# Mutations of a minibinder against YunG

The binder covers a mostly helical surface of YunG, from Alphaproteobacteria, where phenylalanine and leucine side chains lie among arginines. The starting design is a 77-residue minibinder that meets this surface with its first and third helices. All structures and binding outcomes described here are computed, not measured in the laboratory.

Target sequence: MMALALNELEGRLKSAWSVETATTWTRDNPALGQCSVTALVVNDLLGGRILKTRVGPNYHFYNLIDDTRIDLTSSQFGGQIAYEDLPASRDDAFGDTTFKQYQALRRALFLETHSAGCCSFPTLG

Starting design: QTLEEMYEDSIEFARDLGKKYGLEKEFERLYKKYSKKVEKVINNKKYSDKEKYKKVEDLMSPMQAQLIQPVLKKMAQ

In silico complex, binder last:
Amino acid sequence: MMALALNELEGRLKSAWSVETATTWTRDNPALGQCSVTALVVNDLLGGRILKTRVGPNYHFYNLIDDTRIDLTSSQFGGQIAYEDLPASRDDAFGDTTFKQYQALRRALFLETHSAGCCSFPTLG
Amino acid sequence: QTLEEMYEDSIEFARDLGKKYGLEKEFERLYKKYSKKVEKVINNKKYSDKEKYKKVEDLMSPMQAQLIQPVLKKMAQ
Repeated sequence: MMALALNELEGRLKSAWSVETATTWTRDNPALGQCSVTALVVNDLLGGRILKTRVGPNYHFYNLIDDTRIDLTSSQFGGQIAYEDLPASRDDAFGDTTFKQYQALRRALFLETHSAGCCSFPTLG
Repeated sequence: QTLEEMYEDSIEFARDLGKKYGLEKEFERLYKKYSKKVEKVINNKKYSDKEKYKKVEDLMSPMQAQLIQPVLKKMAQ
């Protein structure tokens, strides 16, 4: 197992998600739209495979690590979803996000402190 | 995102990791190694722009992974 506990990673992700990692982010649903970028970063950290399932018109991405399904963005949904556990590649997940958004999540996870200042960035274009 | 923007952002991320986690020497070694590989890709006239972008992207992933692994150990402490 990686040295970083999964529950700690989940907490760090919730603090790291923002409009910079997916334009659909809101305070009330911070995981919304974050599934592909999160699956990519979790794959970086913990290895394993990326999986996908259909949710409405879109694919939802998540991880398979040591034969265990890990879906850290399931909170975006209002109820339970059906998991088809279809194989997916990193290229599949990058079709649903951008390198810029992926790098933004990695910066937020590894380079930003979770002080109040980080959470209250001024809006600059 | 242009190839230049992606490459510069990738290098700055790695540099910033090195600064924050005391891995400056590791960053400099990796930067020296990978900048030579990127230069060869960019200067290869047989590659299309899409091929250059993908090949540089594929080089940045292992470079950054070599910094992220020791960072994970420091974060767990």

Binder helix 1 runs along the target from Phe99 to Leu111, passing Gln103, Arg106 and Arg107. Helix 3 reaches target Asp91 at one end, and Phe110, Leu45, Arg12 and Ala3 at the other. Each mutant is made from the best design so far and compared with it.

## Ser10→Gly, Leu17→Gln and Glu57→Asp

In summary, these mutations are a large predicted setback. Binder Leu17 originally rests against target Phe110 and Leu111, and binder Glu57 against target Phe99. The mutant cannot be placed reliably, so its contacts are unknown. A polar glutamine may suit the hydrophobic patch poorly, and glycine may loosen helix 1. The starting design is retained.

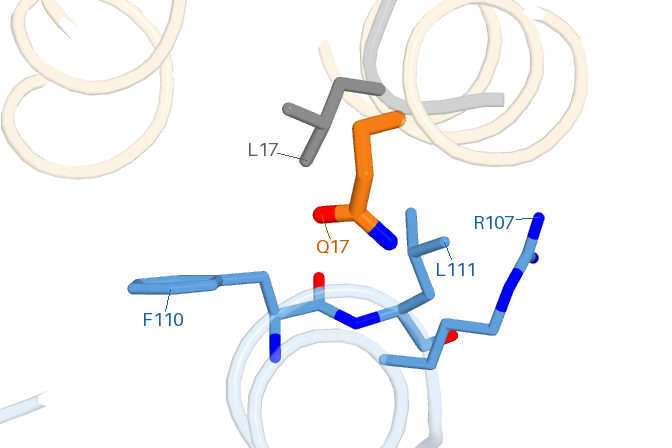
Leu17→Gln is overlaid on the earlier pose, with the old side chain gray, the new one orange, and target Arg107, Phe110 and Leu111 blue. Only one of the repeated predictions is pictured each time, with dashes for its possible hydrogen bonds; some don't hold up in repeat predictions, and the text doesn't count them.

## Glu57→Ala, Gln64→Lys and Leu72→Glu

Taken together, these helix 3 mutations appear to strongly disfavor modelled binding, and they are dropped. Beforehand, binder Gln64 hydrogen-bonds to target Arg106, and binder Leu72 touches target Leu45. No dependable pose emerges afterward. Lysine beside an arginine and a carboxylate against a leucine are both plausible causes.

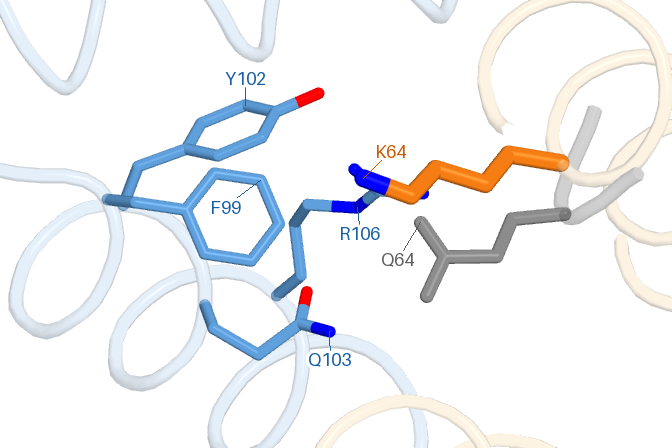
Gln64→Lys is overlaid on the earlier pose beside target Tyr102, Gln103 and Arg106.

## Gln1→Asp, Ser10→Glu and Met75→Trp

With these mutations installed, the design is predicted to be a roughly equivalent binder. Glu10 in helix 1 forms a salt bridge with target Arg106 and leans on Phe99. Trp75 in helix 3 keeps the methionine's contacts with target Arg12 and Phe110 and adds Glu8 and Leu109. Binder Asp1 finds no lasting partner, and Ala76 loses target Ala3. The added contacts bring no clear net benefit, so the starting design stays.

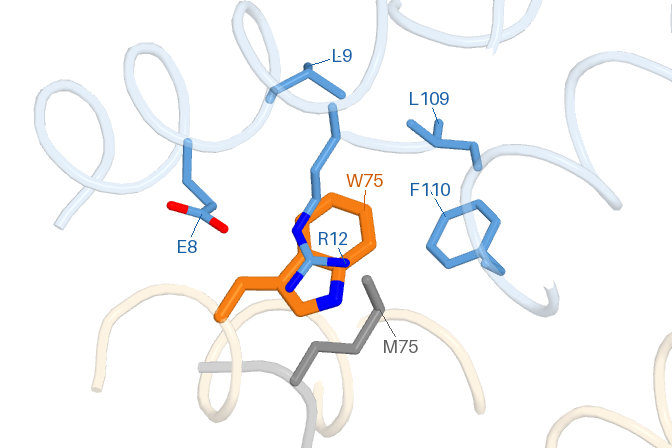
Met75→Trp is shown with target Glu8, Arg12, Leu109 and Phe110.

## Phe13→Trp, Glu57→Tyr and Ala76→Phe

This mutant gives a large loss in predicted affinity and is set aside. Phe13 in helix 1 normally sits among target Gln103, Arg106, Arg107 and Leu111, while binder Ala76 meets target Ala3. All three replacements are bulkier, so crowding is possible, but the modelled complex is too uncertain to locate it.

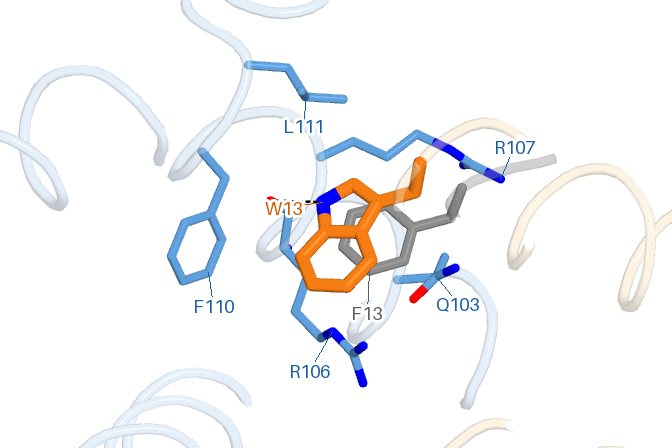
Phe13→Trp is shown among target Gln103, Arg106, Arg107 and Leu111.

## Asp9→Phe, Asp16→Gln and Tyr53→Met

There is reason to expect that these mutations make binding much weaker, and none is kept. In helix 1, Asp16 forms a salt bridge with target Arg107, which Asp9 also grazes. Binder Tyr53 has no stable target contact. The mutant's placement is unresolved, but removing both acids near that arginine is a reasonable explanation.

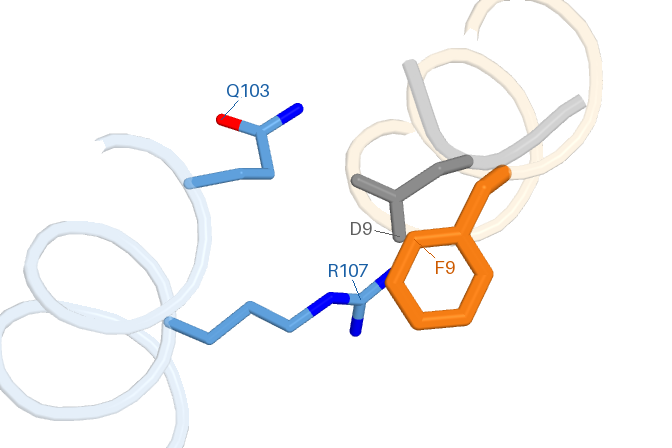
Asp9→Phe is overlaid on the earlier pose near target Gln103 and Arg107.

## Asp9→Glu

This mutation is flagged as a predicted affinity gain. Aspartate at this helix 1 position only brushes target Gln103 and Arg107. Glutamate forms a salt bridge with Arg107, hydrogen-bonds to Gln103, and lies against Phe99 and Gln103. The charge is unchanged, so the benefit probably comes from the reach of one extra methylene group. The mutant becomes the best design so far.

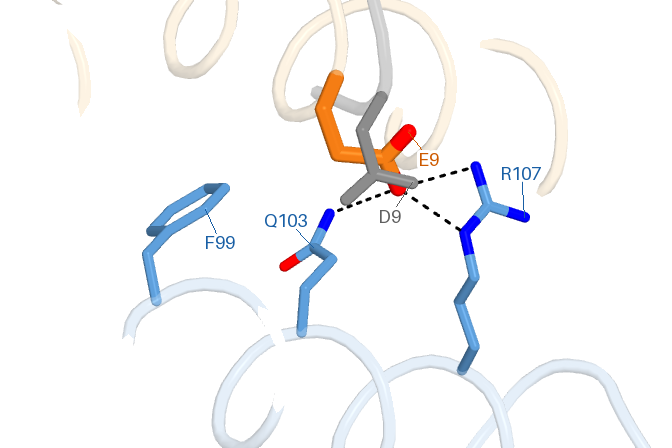
Asp9→Glu is shown with target Phe99, Gln103 and Arg107.

## Glu9→Lys, Glu12→Tyr and Leu17→Ile

Overall, these helix 1 mutations are a major computed setback and are discarded. Lysine puts a positive charge where binder Glu9 pairs with target Arg107, and tyrosine removes another acid near that arginine. Isoleucine reshapes the side chain facing target Phe110 and Leu111. Charge repulsion is a likely contributor, although there is no trustworthy pose to check.

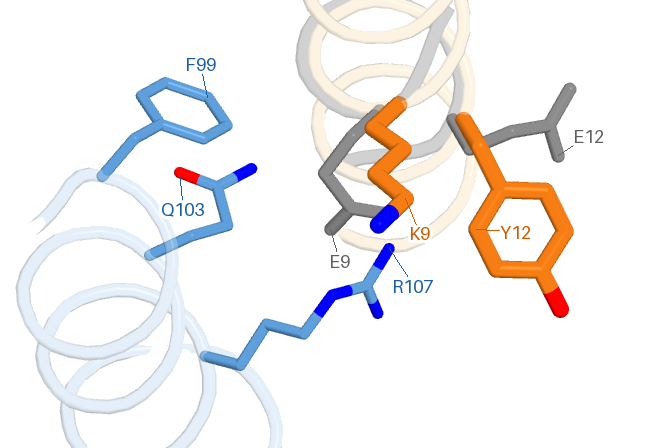
Glu9→Lys and Glu12→Tyr are overlaid on the earlier pose near target Phe99, Gln103 and Arg107.

## Glu9→Lys, Tyr21→Lys and Leu72→Met

As a group, these mutations appear to weigh heavily against predicted binding, and they are not adopted. Besides reversing the charge at binder position 9, they replace Tyr21, which hydrogen-bonds to the backbone of target Phe110, and Leu72, which meets target Leu45. The new arrangement is uncertain, and the three effects cannot be separated.

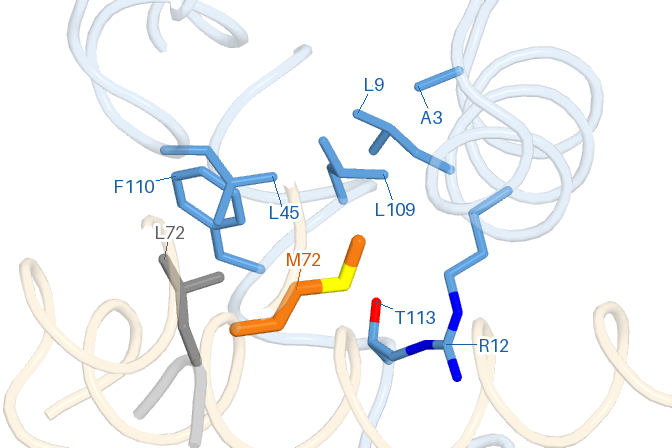
Leu72→Met is shown with target Leu9, Arg12, Leu45 and Phe110.

## Glu9→Arg, Tyr21→Met and Leu72→Ile

With these mutations in place, the design is expected to be a far inferior binder. Again no credible pose is found. Arginine, like lysine, would face target Arg107 with a like charge, and methionine lacks the tyrosine's hydroxyl for bonding to the target backbone. The Asp9→Glu mutant remains the best design so far.

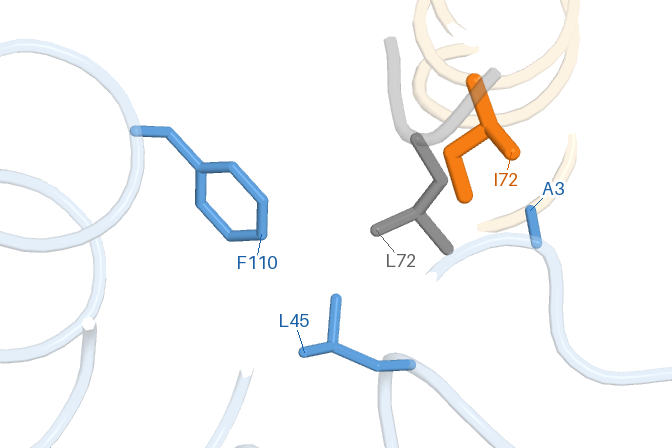
Leu72→Ile is overlaid on the earlier pose beside target Ala3, Leu45 and Phe110.

## Asp16→Met, Lys20→Val and Leu72→Phe

This mutant shows a loss in predicted affinity and is dropped. Binder Met16 still touches target Leu111 but cannot form the salt bridge to Arg107. Binder Val20 gives up the lysine's hydrogen bonds to the backbone of target Phe110 and Leu111, meeting Phe121 instead. The binder shifts, and its Glu9 loses the hydrogen bond to target Gln103. Phe72 in helix 3 spreads over target Ala5, Leu9, Leu45 and Phe110, which apparently does not compensate.

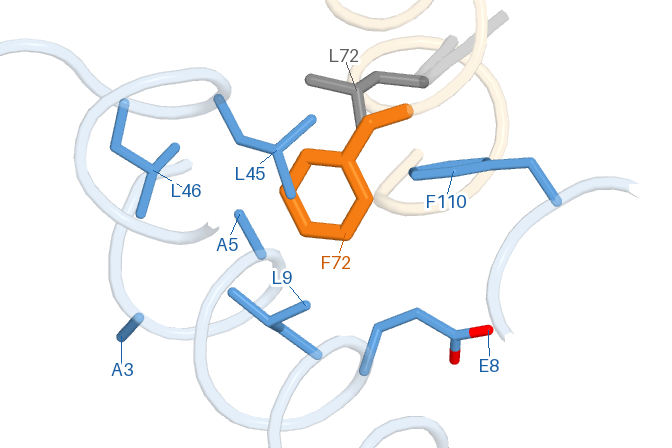
Leu72→Phe is shown among target Ala5, Leu9, Leu45 and Phe110.

## Ser10→Thr, Leu17→Phe and Ile68→Arg

These mutations can be expected to weaken binding greatly, and they are not kept. Ile68 in helix 3 lightly touches target Leu45, Arg106 and Phe110, a hydrophobic and positive setting that seems ill suited to arginine. Phenylalanine at binder position 17 might also crowd target Phe110 and Leu111. Neither idea can be confirmed without a reliable complex.

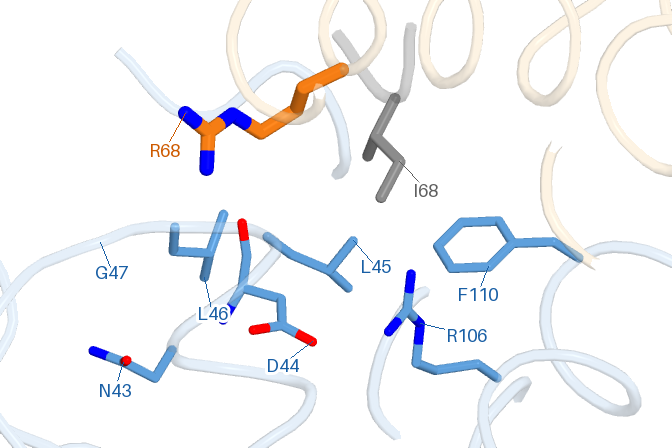
Ile68→Arg is overlaid on the earlier pose near target Asp44, Leu45, Arg106 and Phe110.

## Glu9→Asp, Lys20→Glu and Pro70→Ala

This set is flagged for a predicted affinity loss and is left behind. Shortened to aspartate, binder residue 9 only skims target Phe99, Gln103 and Arg107, undoing the earlier gain. Binder Glu20 stays against target Leu111 but loses the backbone hydrogen bonds, presumably because a carboxylate cannot donate to carbonyl oxygens. Binder position 70 has no persistent contact in either form.

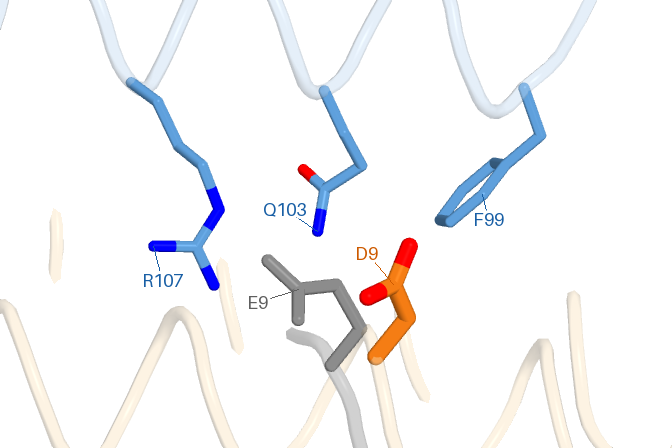
Glu9→Asp is shown with target Phe99, Gln103 and Arg107.

## Gln1→Asp, Asp16→Glu and Glu57→Phe

In sum, these mutations are a predicted improvement. Asp1, at the binder's amino terminus, trades contact with target Phe99 for a salt bridge to Lys100. Binder Glu16 preserves the interactions with target Arg107 and Leu111. In helix 3, Glu57 pairs with target Arg90 but also lies near the like-charged Asp91, whereas Phe57 settles against target Phe94 and Phe99.

Aromatic packing and relief of repulsion could explain the gain, though no mutation is isolated here. All three are carried forward in the new best design so far.

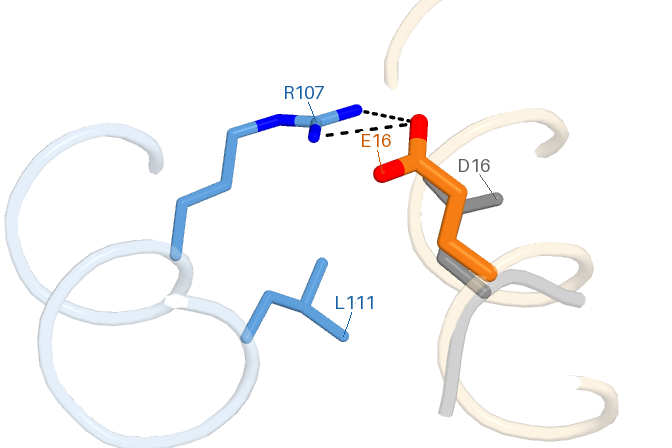
Asp16→Glu is shown with target Arg107 and Leu111.

## Met6→Phe, Phe13→Glu and Glu16→Gln

Jointly, these helix 1 mutations appear to disfavor computed binding severely, and they are discarded. They alter the contact with target Phe99, remove the ring lying against Arg106, Arg107 and Leu111, and neutralize an acid paired with Arg107. The mutant has no well-defined placement. A new acid near the arginines seemingly cannot make up for what is removed.

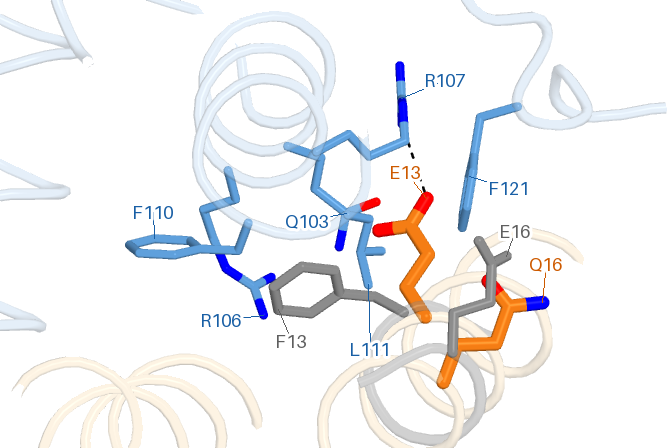
Phe13→Glu and Glu16→Gln are shown with target Arg106, Arg107, Phe110 and Leu111.

## Phe57→Trp, Gln69→Phe and Ala76→Gln

Carrying these helix 3 mutations, the design is predicted to be a much poorer binder and is not retained. Trp57 touches target Phe94 and Phe99, as the phenylalanine does. Binder Phe69 loses a faint contact with target Asp44, and binder Gln76 exchanges target Ala3 for packing and a backbone hydrogen bond at Met1. These modest differences do not explain so large a drop.

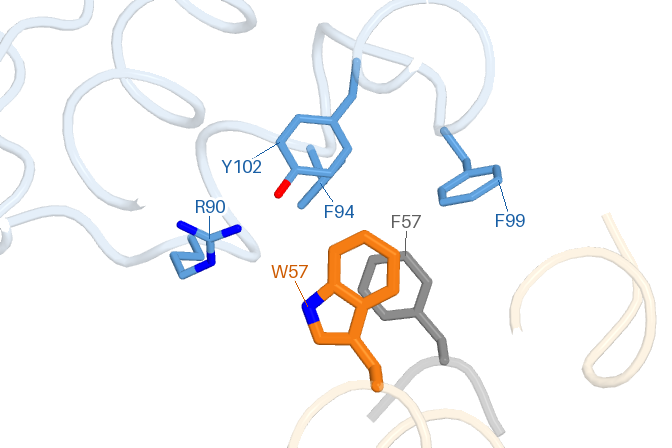
Phe57→Trp is shown among target Arg90, Phe94, Phe99 and Tyr102.

## Arg29→Lys, Ser61→Asn and Ala65→Ile

This mutant yields a gain in predicted affinity. None of the three original residues engages the target steadily. In helix 3, Asn61 now hydrogen-bonds to target Tyr102 and Arg106, and Ile65 reaches target Asp44. Nearby, binder Phe57 gains contact with target Tyr102, and binder Gln64 bonds to target Gln103. Lys29 in helix 2 remains without a partner. The larger side chains may fill unused space along helix 3. With all three mutations, this becomes the best design so far.

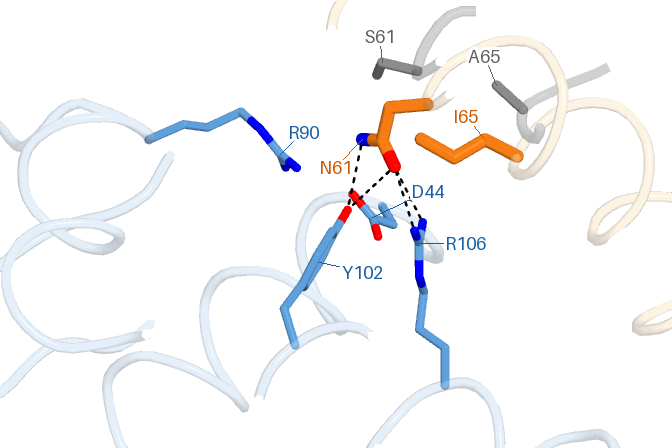
Ser61→Asn and Ala65→Ile are shown with target Asp44, Tyr102 and Arg106.

## Glu16→Gly, Tyr21→Phe and Lys54→Arg

There are grounds to expect much weaker binding from this mutant, which is set aside. Binder Gly16 loses the salt bridge to target Arg107, and binder Phe21, lacking a hydroxyl, loses the bond to the backbone of target Phe110. Packing against target Tyr102 and Ala3 also disappears. A salt bridge from binder Arg54 to target Asp91 seems insufficient to offset these losses.

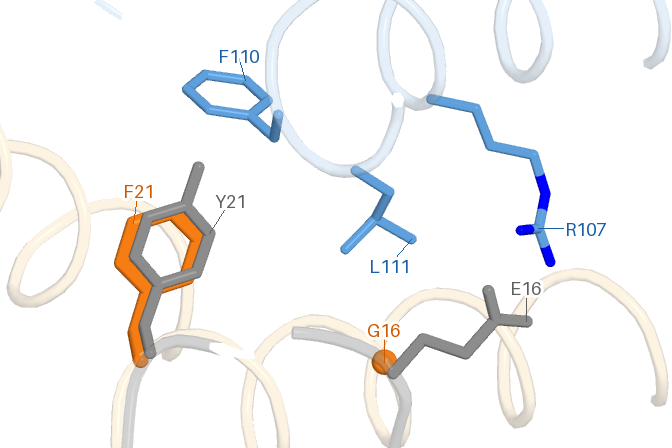
Glu16→Gly and Tyr21→Phe are shown with target Arg107, Phe110 and Leu111.

## Glu16→Asn

This mutation is flagged as a large predicted affinity loss and is not kept. Binder Glu16 pairs with target Arg107 and rests on Leu111. With asparagine, the binder takes a different pose in which this residue merely grazes target Thr123. Since the similarly sized aspartate supports the salt bridge in earlier designs, the missing charge is a likelier cause than the shorter side chain.

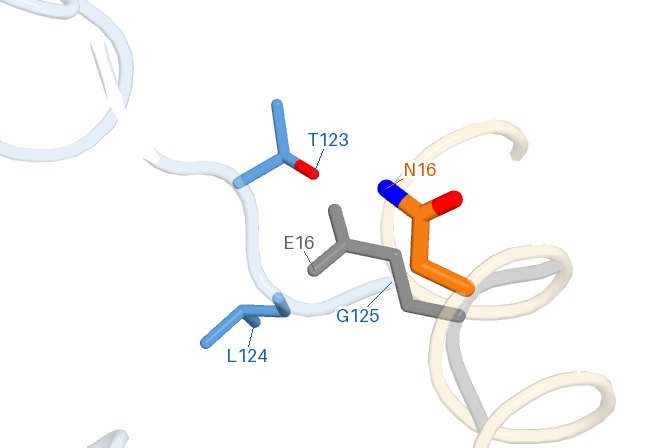
Glu16→Asn is shown near target Thr123, Leu124 and Gly125, with the previous binder overlaid on the mutant's pose.

## The resulting design and the target's preferences

The best design overall carries Gln1→Asp, Asp9→Glu, Asp16→Glu, Arg29→Lys, Glu57→Phe, Ser61→Asn and Ala65→Ile. It is predicted to bind far better than the starting design, and its interface is modelled with confidence.

Final design: DTLEEMYEESIEFARELGKKYGLEKEFEKLYKKYSKKVEKVINNKKYSDKEKYKKVFDLMNPMQIQLIQPVLKKMAQ

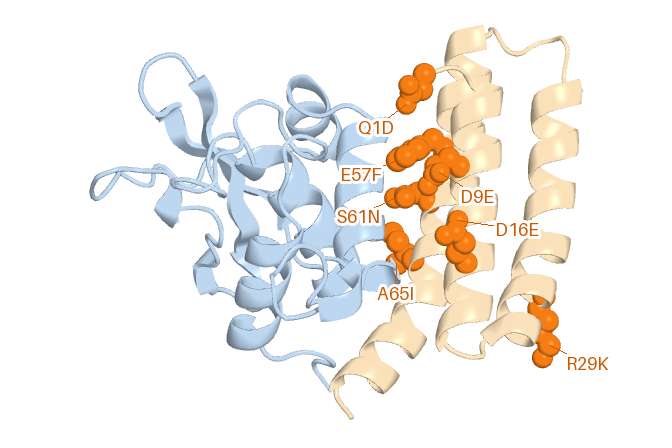
The whole final complex is shown with the target pale blue, the binder pale orange, and side chains that differ from the start as orange spheres.

On binder helix 1, the predictions favor two acids flanking target Arg107: glutamate at position 9, for its reach, and glutamate or aspartate at position 16. These preferences are the best supported, since single mutations test both positions. The favored designs also keep hydrophobic Met6, Phe13 and Leu17, along with the hydrogen-bond donors Lys20 and Tyr21, which engage the target backbone around Phe110.

On helix 3, where the evidence comes from combined mutations, the predictions favor phenylalanine at position 57 against target Phe94, Phe99 and Tyr102. They also favor neutral amides at 61 and 64 beside target Arg106, and isoleucine at 65. Hydrophobic side chains at binder positions 68, 71, 72 and 75 cover target Phe110, with Leu72 also meeting target Leu45.

The predictions argue against neutralizing position 16 or shortening position 9. More tentatively, they discourage positive charge at 9, 64 or 68, polar replacements at 13, 17 or 72, and removal of the donors at 20 and 21. Extra bulk or extra contacts alone do not ensure better predicted binding.